# Mutating a minibinder against MutT

The target is the 8-oxo-dGTP pyrophosphatase MutT, a NUDIX family protein from Alphaproteobacteria.

Target sequence: MTAPRACDTPACKIAGFLATLLGRRPPYLQVGALCLRRNRAQDLEVLMISSLRRGRWIIPKGWPMKGRSLAGAALREAWEEAGVHGKVSSRPIGRYHYDKERAGGLPLRCEVRVFRVDVDHLDDDHPEAGRRKRHWMHPREAAGLVDEPGLAALLEGLAPR

Starting binder: MSKKYYKQKFNGEYYTKEELELIKEIYEKIYLGPLMPEEASNQSFEDFLEHMGVIKLEEIEEQ

Every structure here is a prediction, and every change in binding is computed from those structures rather than measured.

## The binder's loops and second strand

Round 1 mutates the binder's asparagine 42 to tryptophan, which is predicted to be damaging. Asn42 hydrogen-bonds to the backbone of target Pro64 and rests against Pro64, Met65 and Lys66. The variant cannot be placed reliably on the target, so its contacts are unknown, but a bulky indole is probably a poor substitute for a small amide at this loop.

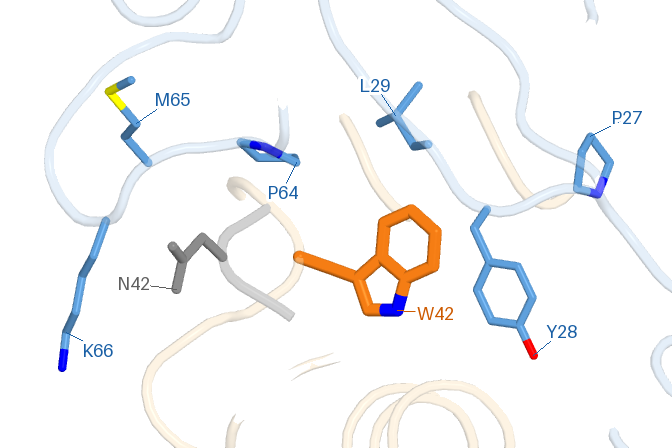
Asparagine 42 (gray) to tryptophan (orange), with the variant overlaid on the earlier pose and target residues, including Pro64, Met65 and Lys66, in blue. Dashes in these pictures mark polar contacts in a single prediction; the text follows the consensus of the predictions, so the two can differ.

Round 2 changes phenylalanine 10 to tryptophan, for a large predicted gain. From its binder loop, Phe10 reaches only target Arg24, whereas Trp10 lies against Thr20, Leu21, Arg24 and Pro26. The larger ring system seems to cover nonpolar surface at the end of the target helix that a phenyl ring leaves open. This design becomes the baseline, the one that later mutations are made on and compared with until another beats it.

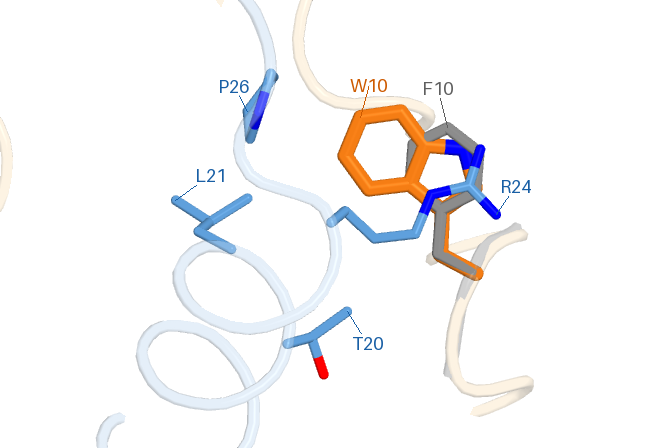
Phenylalanine 10 to tryptophan, beside target Thr20, Leu21, Arg24 and Pro26.

In round 3, tyrosine 15 to phenylalanine gives a large predicted loss. The ring, on the binder's second strand, still sits against target Lys13 and Phe17, but the hydrogen bond to the Lys13 backbone disappears, and binder Asn11 loses its packing against target Thr20. Since only a hydroxyl is removed, that bond likely helps hold this region in register.

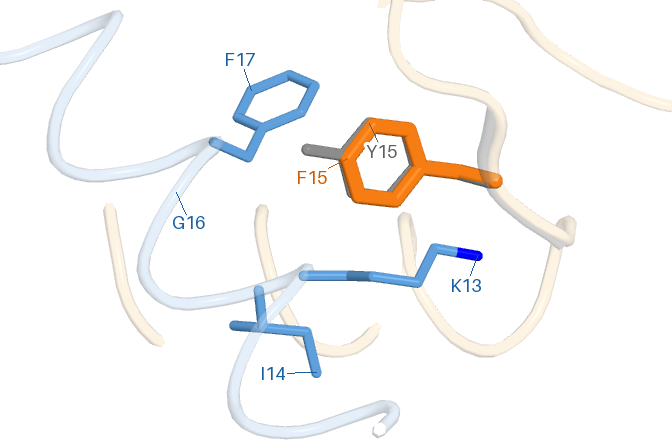
Tyrosine 15 to phenylalanine, with target Lys13, Ile14, Gly16 and Phe17.

Round 4 pairs leucine 35 to aspartate with asparagine 42 to phenylalanine, and the result is a predicted loss. Asp35, like the leucine, only grazes target Arg102, and now brushes Gly104 too. Phe42 gives up the backbone hydrogen bond and packing at the target's Pro64 loop and meets Leu29 instead, while binder His51 loses contact with target Glu111. Leaving that loop is a plausible cause, though neither mutation is isolated.

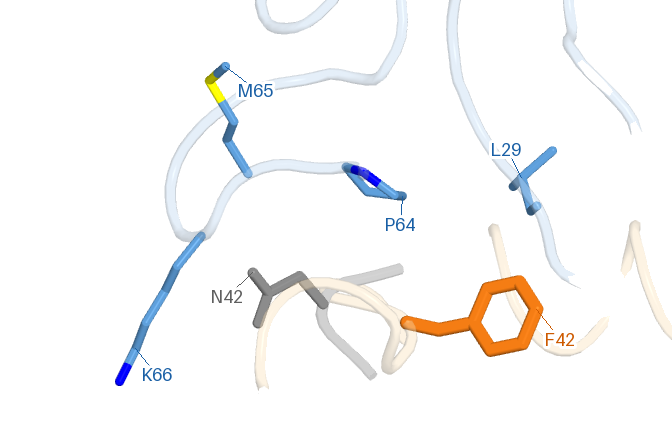
Asparagine 42 to phenylalanine, near target Leu29, Pro64, Met65 and Lys66.

Asparagine 11 to histidine, in round 5, is predicted to be damaging. Both side chains touch target Thr20, but only asparagine hydrogen-bonds to it, which suggests that the imidazole puts its polar atoms in less useful places. Nearby, binder Glu13 takes over from Glu19 in packing against target Lys13.

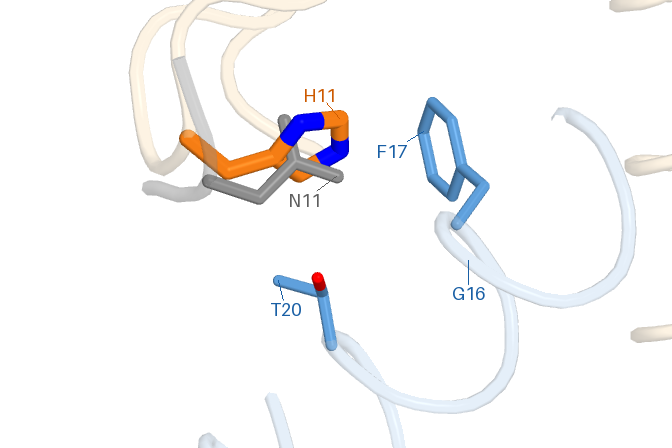
Asparagine 11 to histidine, with target Gly16, Phe17 and Thr20.

## Around the target's Lys13, Phe17 and Trp63

Round 6 combines glutamate 19 to tyrosine with methionine 36 to isoleucine, and the pair is predicted to be tolerated, with essentially no change. Tyr19 lies against target Pro10 and Lys13 but cannot keep the salt bridge to Lys13, which binder Glu13 now supplies. Ile36 retains target Tyr28 and Leu108 but loses Trp63. The gains and losses may cancel, and the baseline stays as it is.

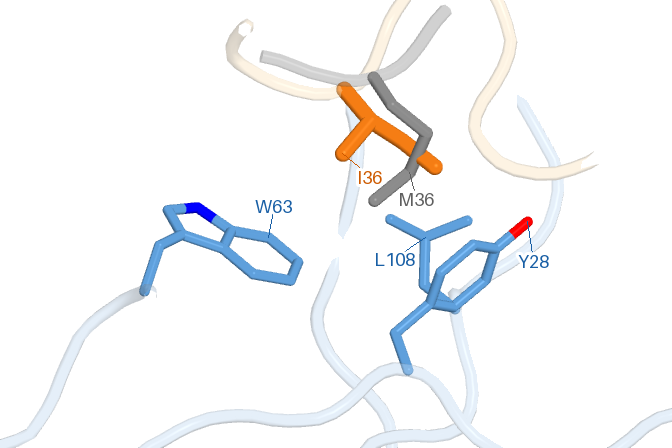
Methionine 36 to isoleucine, among target Tyr28, Trp63 and Leu108.

Round 7 takes tryptophan 10 to phenylalanine and asparagine 42 to lysine, at a large predicted loss. No dependable model of the complex emerges. Giving up Trp10's broad contact with the target undoes the gain of round 2 and could explain much of this, so the cost of replacing Asn42 at target Pro64 cannot be separated out.

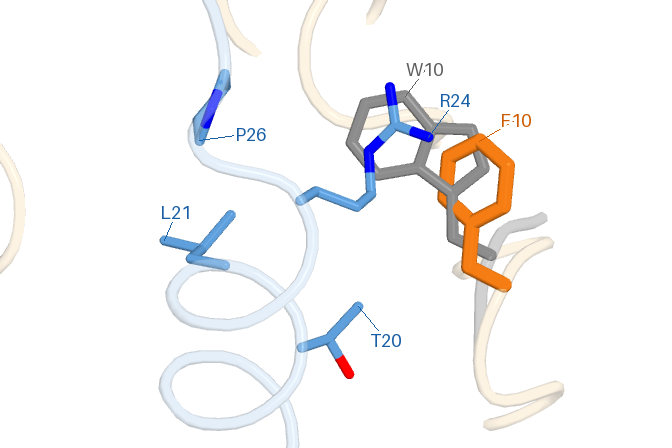
Tryptophan 10 to phenylalanine, with target Thr20, Leu21, Arg24 and Pro26.

In round 8, tyrosine 15 to leucine is predicted to be severely damaging. The variant's position on the target is uncertain. Leucine has neither the hydroxyl to bond with the backbone of target Lys13 nor a flat ring to lay against Phe17, so hydrophobicity alone appears insufficient here.

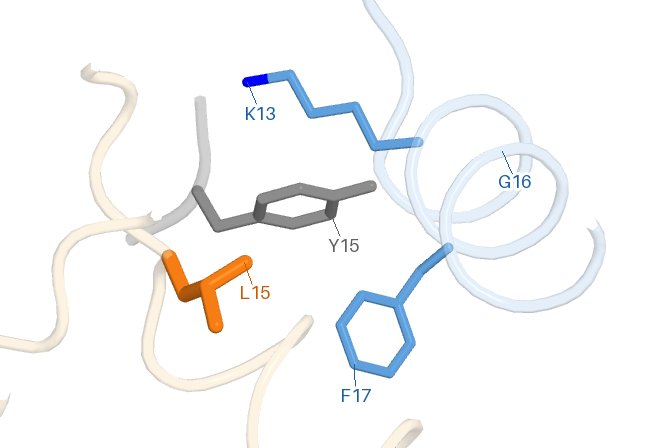
Tyrosine 15 to leucine, near target Lys13, Gly16 and Phe17.

Round 9, alanine 40 to leucine, brings a predicted loss. Either residue, on the binder's second helix, contacts target Trp63, but with leucine present, binder Met36 no longer reaches target Leu108. The added bulk finds no new partner and may push the neighbouring binder loop out of place.

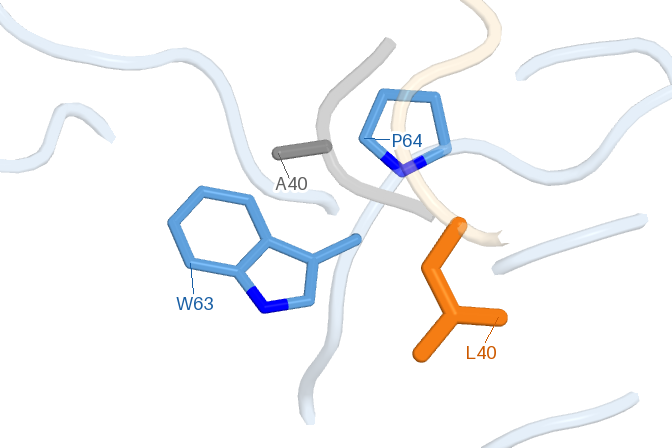
Alanine 40 to leucine at target Trp63 and Pro64, with the earlier binder overlaid on the new pose.

Round 10 mutates tyrosine 15 to isoleucine and valine 54 to phenylalanine, and the predicted loss is large. Both original residues lean on target Phe17, and the new complex is too uncertain to read contacts from. Rounds 3 and 8 suggest that removing Tyr15 would be enough, so this says little about Phe54.

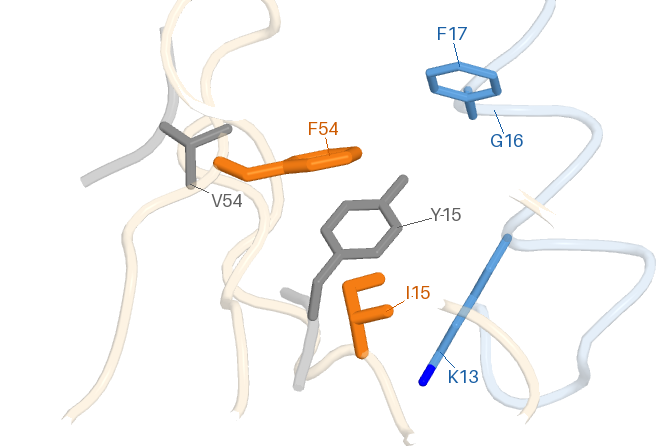
Tyrosine 15 to isoleucine and valine 54 to phenylalanine, around target Lys13, Gly16 and Phe17.

Tryptophan 10 to phenylalanine with methionine 36 to aspartate, in round 11, is predicted to be strongly damaging. Again there is no trustworthy placement. Besides shrinking the ring at position 10, the pair puts a charge where Met36 lay among target Tyr28, Trp63 and Leu108. Burying a carboxylate there would probably be costly, but its share of the loss is unknown.

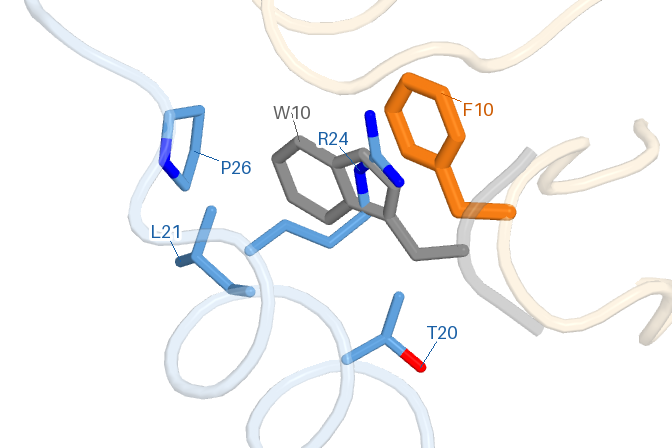
Tryptophan 10 to phenylalanine, shown against target Thr20, Leu21, Arg24 and Pro26.

Round 12 changes leucine 35 to methionine and valine 54 to glutamate, for a predicted loss. Met35 skims target Arg102 much as leucine does, while Glu54 gives up valine's contact with target Phe17 and finds no lasting replacement. Binder Trp10 also loses target Pro26, and binder Asn11 lets go of target Thr20. New contacts elsewhere, including binder Ile55 on target Phe17, apparently do not compensate.

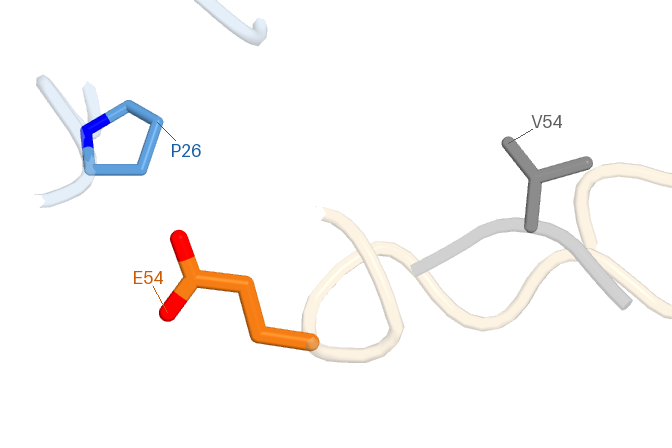
Valine 54 to glutamate and target Pro26, with the earlier binder overlaid on the new pose.

## The binder's helices and their flanks

In round 13, glutamate 13 to glutamine together with leucine 35 to tyrosine is predicted to be advantageous. Tyr35, at the end of the binder's first helix, settles against target Arg102, which leucine hardly reached. Gln13 makes faint contact with target Cys7, where glutamate had no consistent partner, and binder Glu19 picks up target Pro10. An aromatic ring lying along arginine is an attractive explanation, though either mutation could contribute. Both enter the baseline, alongside Trp10.

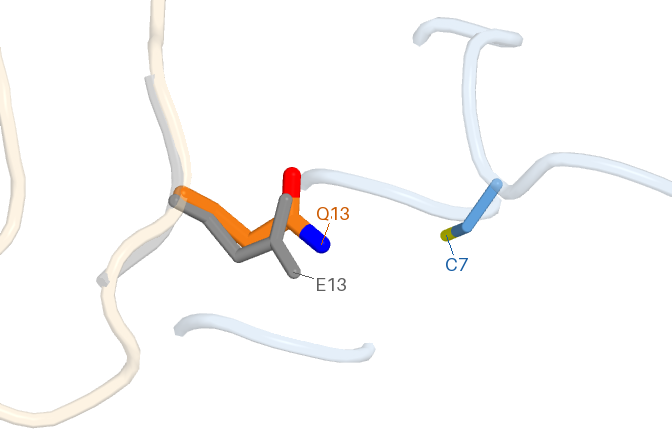
Glutamate 13 to glutamine, near target Cys7.

Round 14 tries tyrosine 31 to tryptophan and valine 54 to leucine, giving a large predicted loss. Trp31 keeps tyrosine's contact with target Leu22 and adds Leu18, and Leu54 stays on target Phe17. Elsewhere, binder Trp10 loses target Leu21 and binder Glu19 loses target Pro10. The larger side chains may shift how the binder sits, but the contacts hardly explain so large an effect.

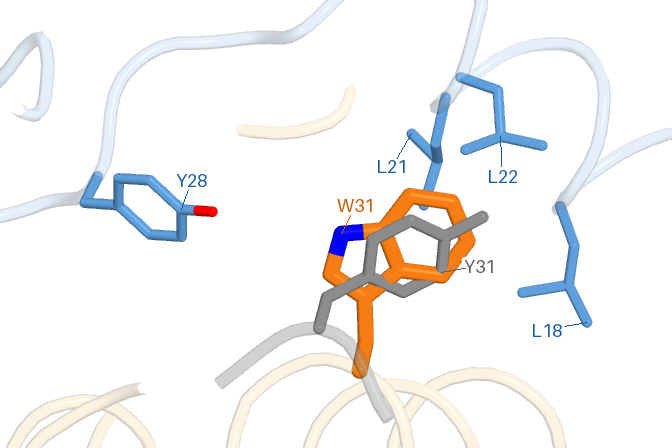
Tyrosine 31 to tryptophan, with target Leu18, Leu21, Leu22 and Tyr28.

Tyrosine 27 to tryptophan plus valine 54 to methionine, in round 15, is predicted to be heavily damaging. Tyr27 only brushes target Leu21 and Tyr28, whereas Trp27 presses against Leu18, Leu21 and Leu22. Met54 keeps target Phe17, binder Gln13 gains a hydrogen bond to the backbone of target Cys7, and binder Asn11 loses its packing on target Thr20. These contacts offer no clear cause. Replacing Val54 is a recurring suspect, but it always comes with another mutation.

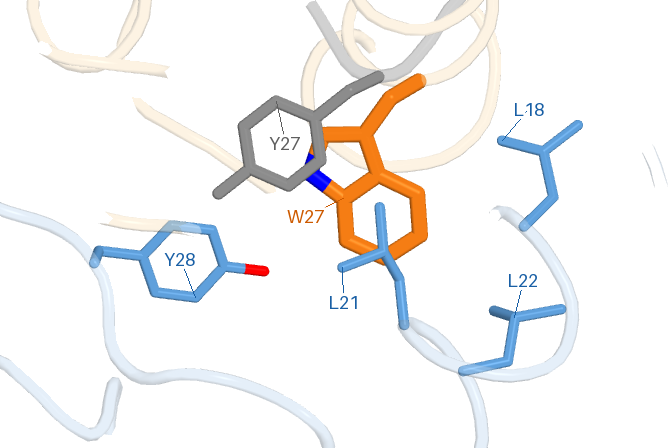
Tyrosine 27 to tryptophan, beside target Leu18, Leu21, Leu22 and Tyr28.

Round 16 mutates tyrosine 14 to phenylalanine and glutamate 39 to valine, and a large predicted loss follows. Position 14 keeps its backbone hydrogen bond to target Lys13, and position 39 still touches target Trp63. However, binder Pro37 and Ala40 come away from Trp63, and binder Met36 from target Leu108. Beta-branched valine is a poor helix former and may distort this short helix, although the missing Tyr14 hydroxyl could also matter.

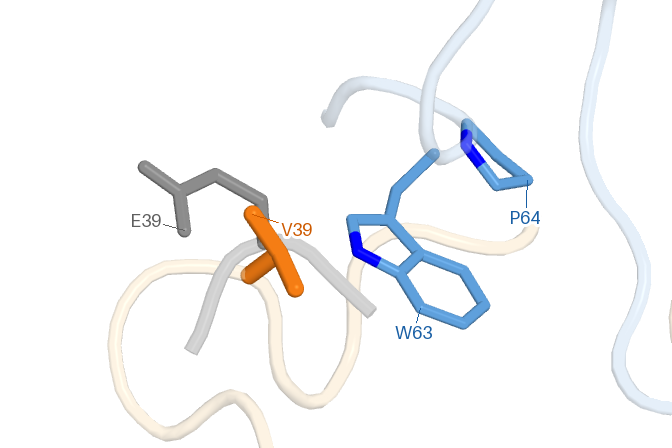
Glutamate 39 to valine, next to target Trp63 and Pro64.

## The target strand at Tyr28 and Leu29

In round 17, leucine 32 to histidine with glutamine 43 to methionine is predicted to be tolerated, making no real difference. His32 loses leucine's contact with target Tyr28, while Met43 keeps target Pro64 and adds Leu29. Binder Met36 also slips off target Trp63 and Leu108, and binder His51 off target Glu111. The new nonpolar contact may offset these losses. Neither mutation is carried forward.

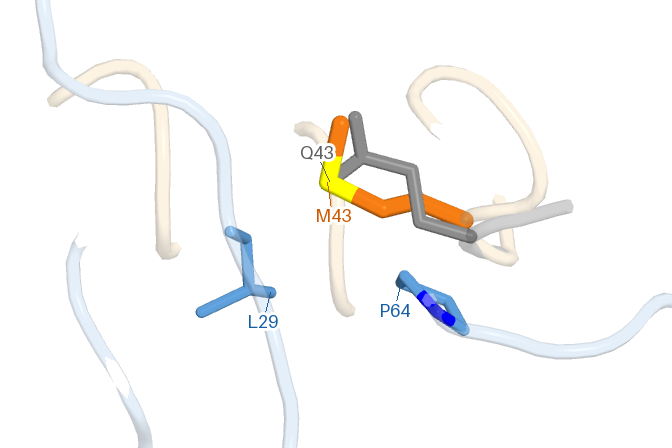
Glutamine 43 to methionine, with target Leu29 and Pro64.

Round 18 changes tyrosine 31 to valine and histidine 51 to glutamine, for a predicted gain. Val31 retains only a light touch on target Leu22. Gln51 preserves histidine's hydrogen bond to the backbone of target Pro27 and its contact with Leu29, and trades packing against Pro27 and Glu111 for a hydrogen bond to Arg113. Binder Tyr27 now rests on target Leu18 and Tyr28, and binder Glu28 also meets target Tyr28, while binder Trp10, Glu19 and Met36 lose target Leu21, Pro10 and Trp63, respectively. The flexible amide may suit this polar spot, and a smaller residue 31 may let the first helix settle closer, but the two effects are not separated. Both mutations are kept.

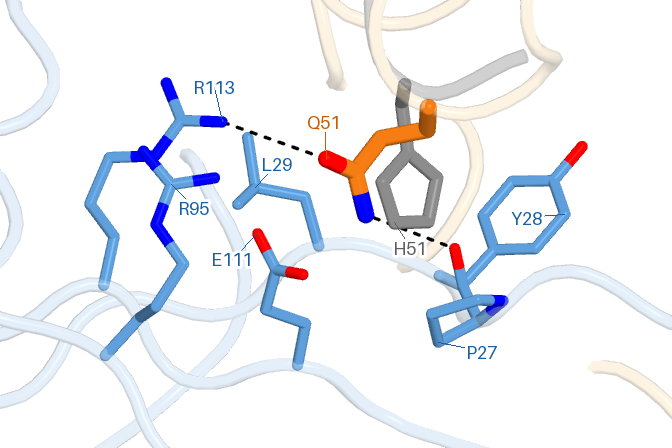
Histidine 51 to glutamine, among target Pro27, Tyr28, Leu29, Arg95, Glu111 and Arg113.

## The whole interface

The best design comes from round 18 and carries Trp10, Gln13, Val31, Tyr35 and Gln51. It shows a large predicted gain over the starting binder, and its interface is modelled with confidence.

Final binder: MSKKYYKQKWNGQYYTKEELELIKEIYEKIVLGPYMPEEASNQSFEDFLEQMGVIKLEEIEEQ

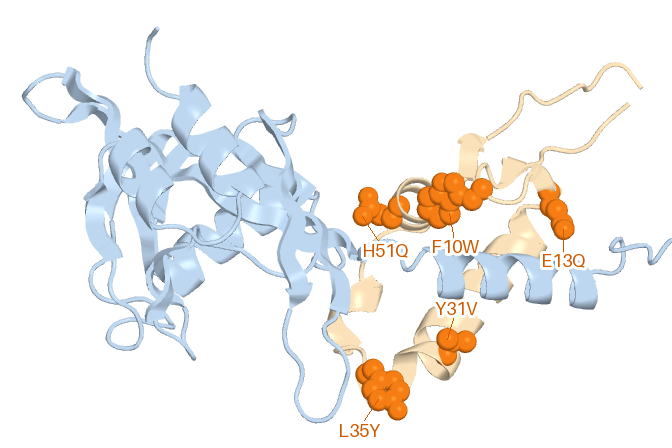
The final complex, with the target in pale blue, the binder in pale orange and the side chains that differ from the start as orange spheres.

The predictions favor a binder that covers the target helix from Lys13 to Arg24 with nonpolar side chains and pins it with well-placed hydrogen bonds. The clearest evidence comes from single mutations in the binder: position 10 prefers tryptophan's broad ring, position 15 tyrosine with its hydroxyl, and position 11 asparagine over histidine. Binder Leu20, Ile23, Met52 and Val54 complete the cluster around target Phe17.

At the target's Trp63 and Pro64 loop, the predictions favor a small Ala40 and a backbone-bonding Asn42 on the binder. An aromatic residue 35 against target Arg102 and an amide at 51 bridging target Pro27 and Arg113 also look favorable, though their support comes only in combination with Gln13 and Val31, respectively.

The changes to avoid, on these predictions, are shrinking Trp10, replacing Tyr15 and adding bulk at binder positions 40 or 42. Paired mutations argue more tentatively against replacing Val54, and against aspartate at 36, valine at 39 or tryptophan at 27 or 31. A larger side chain can touch more of this target and still accompany a predicted loss, so check what happens to the existing anchors whenever you add one.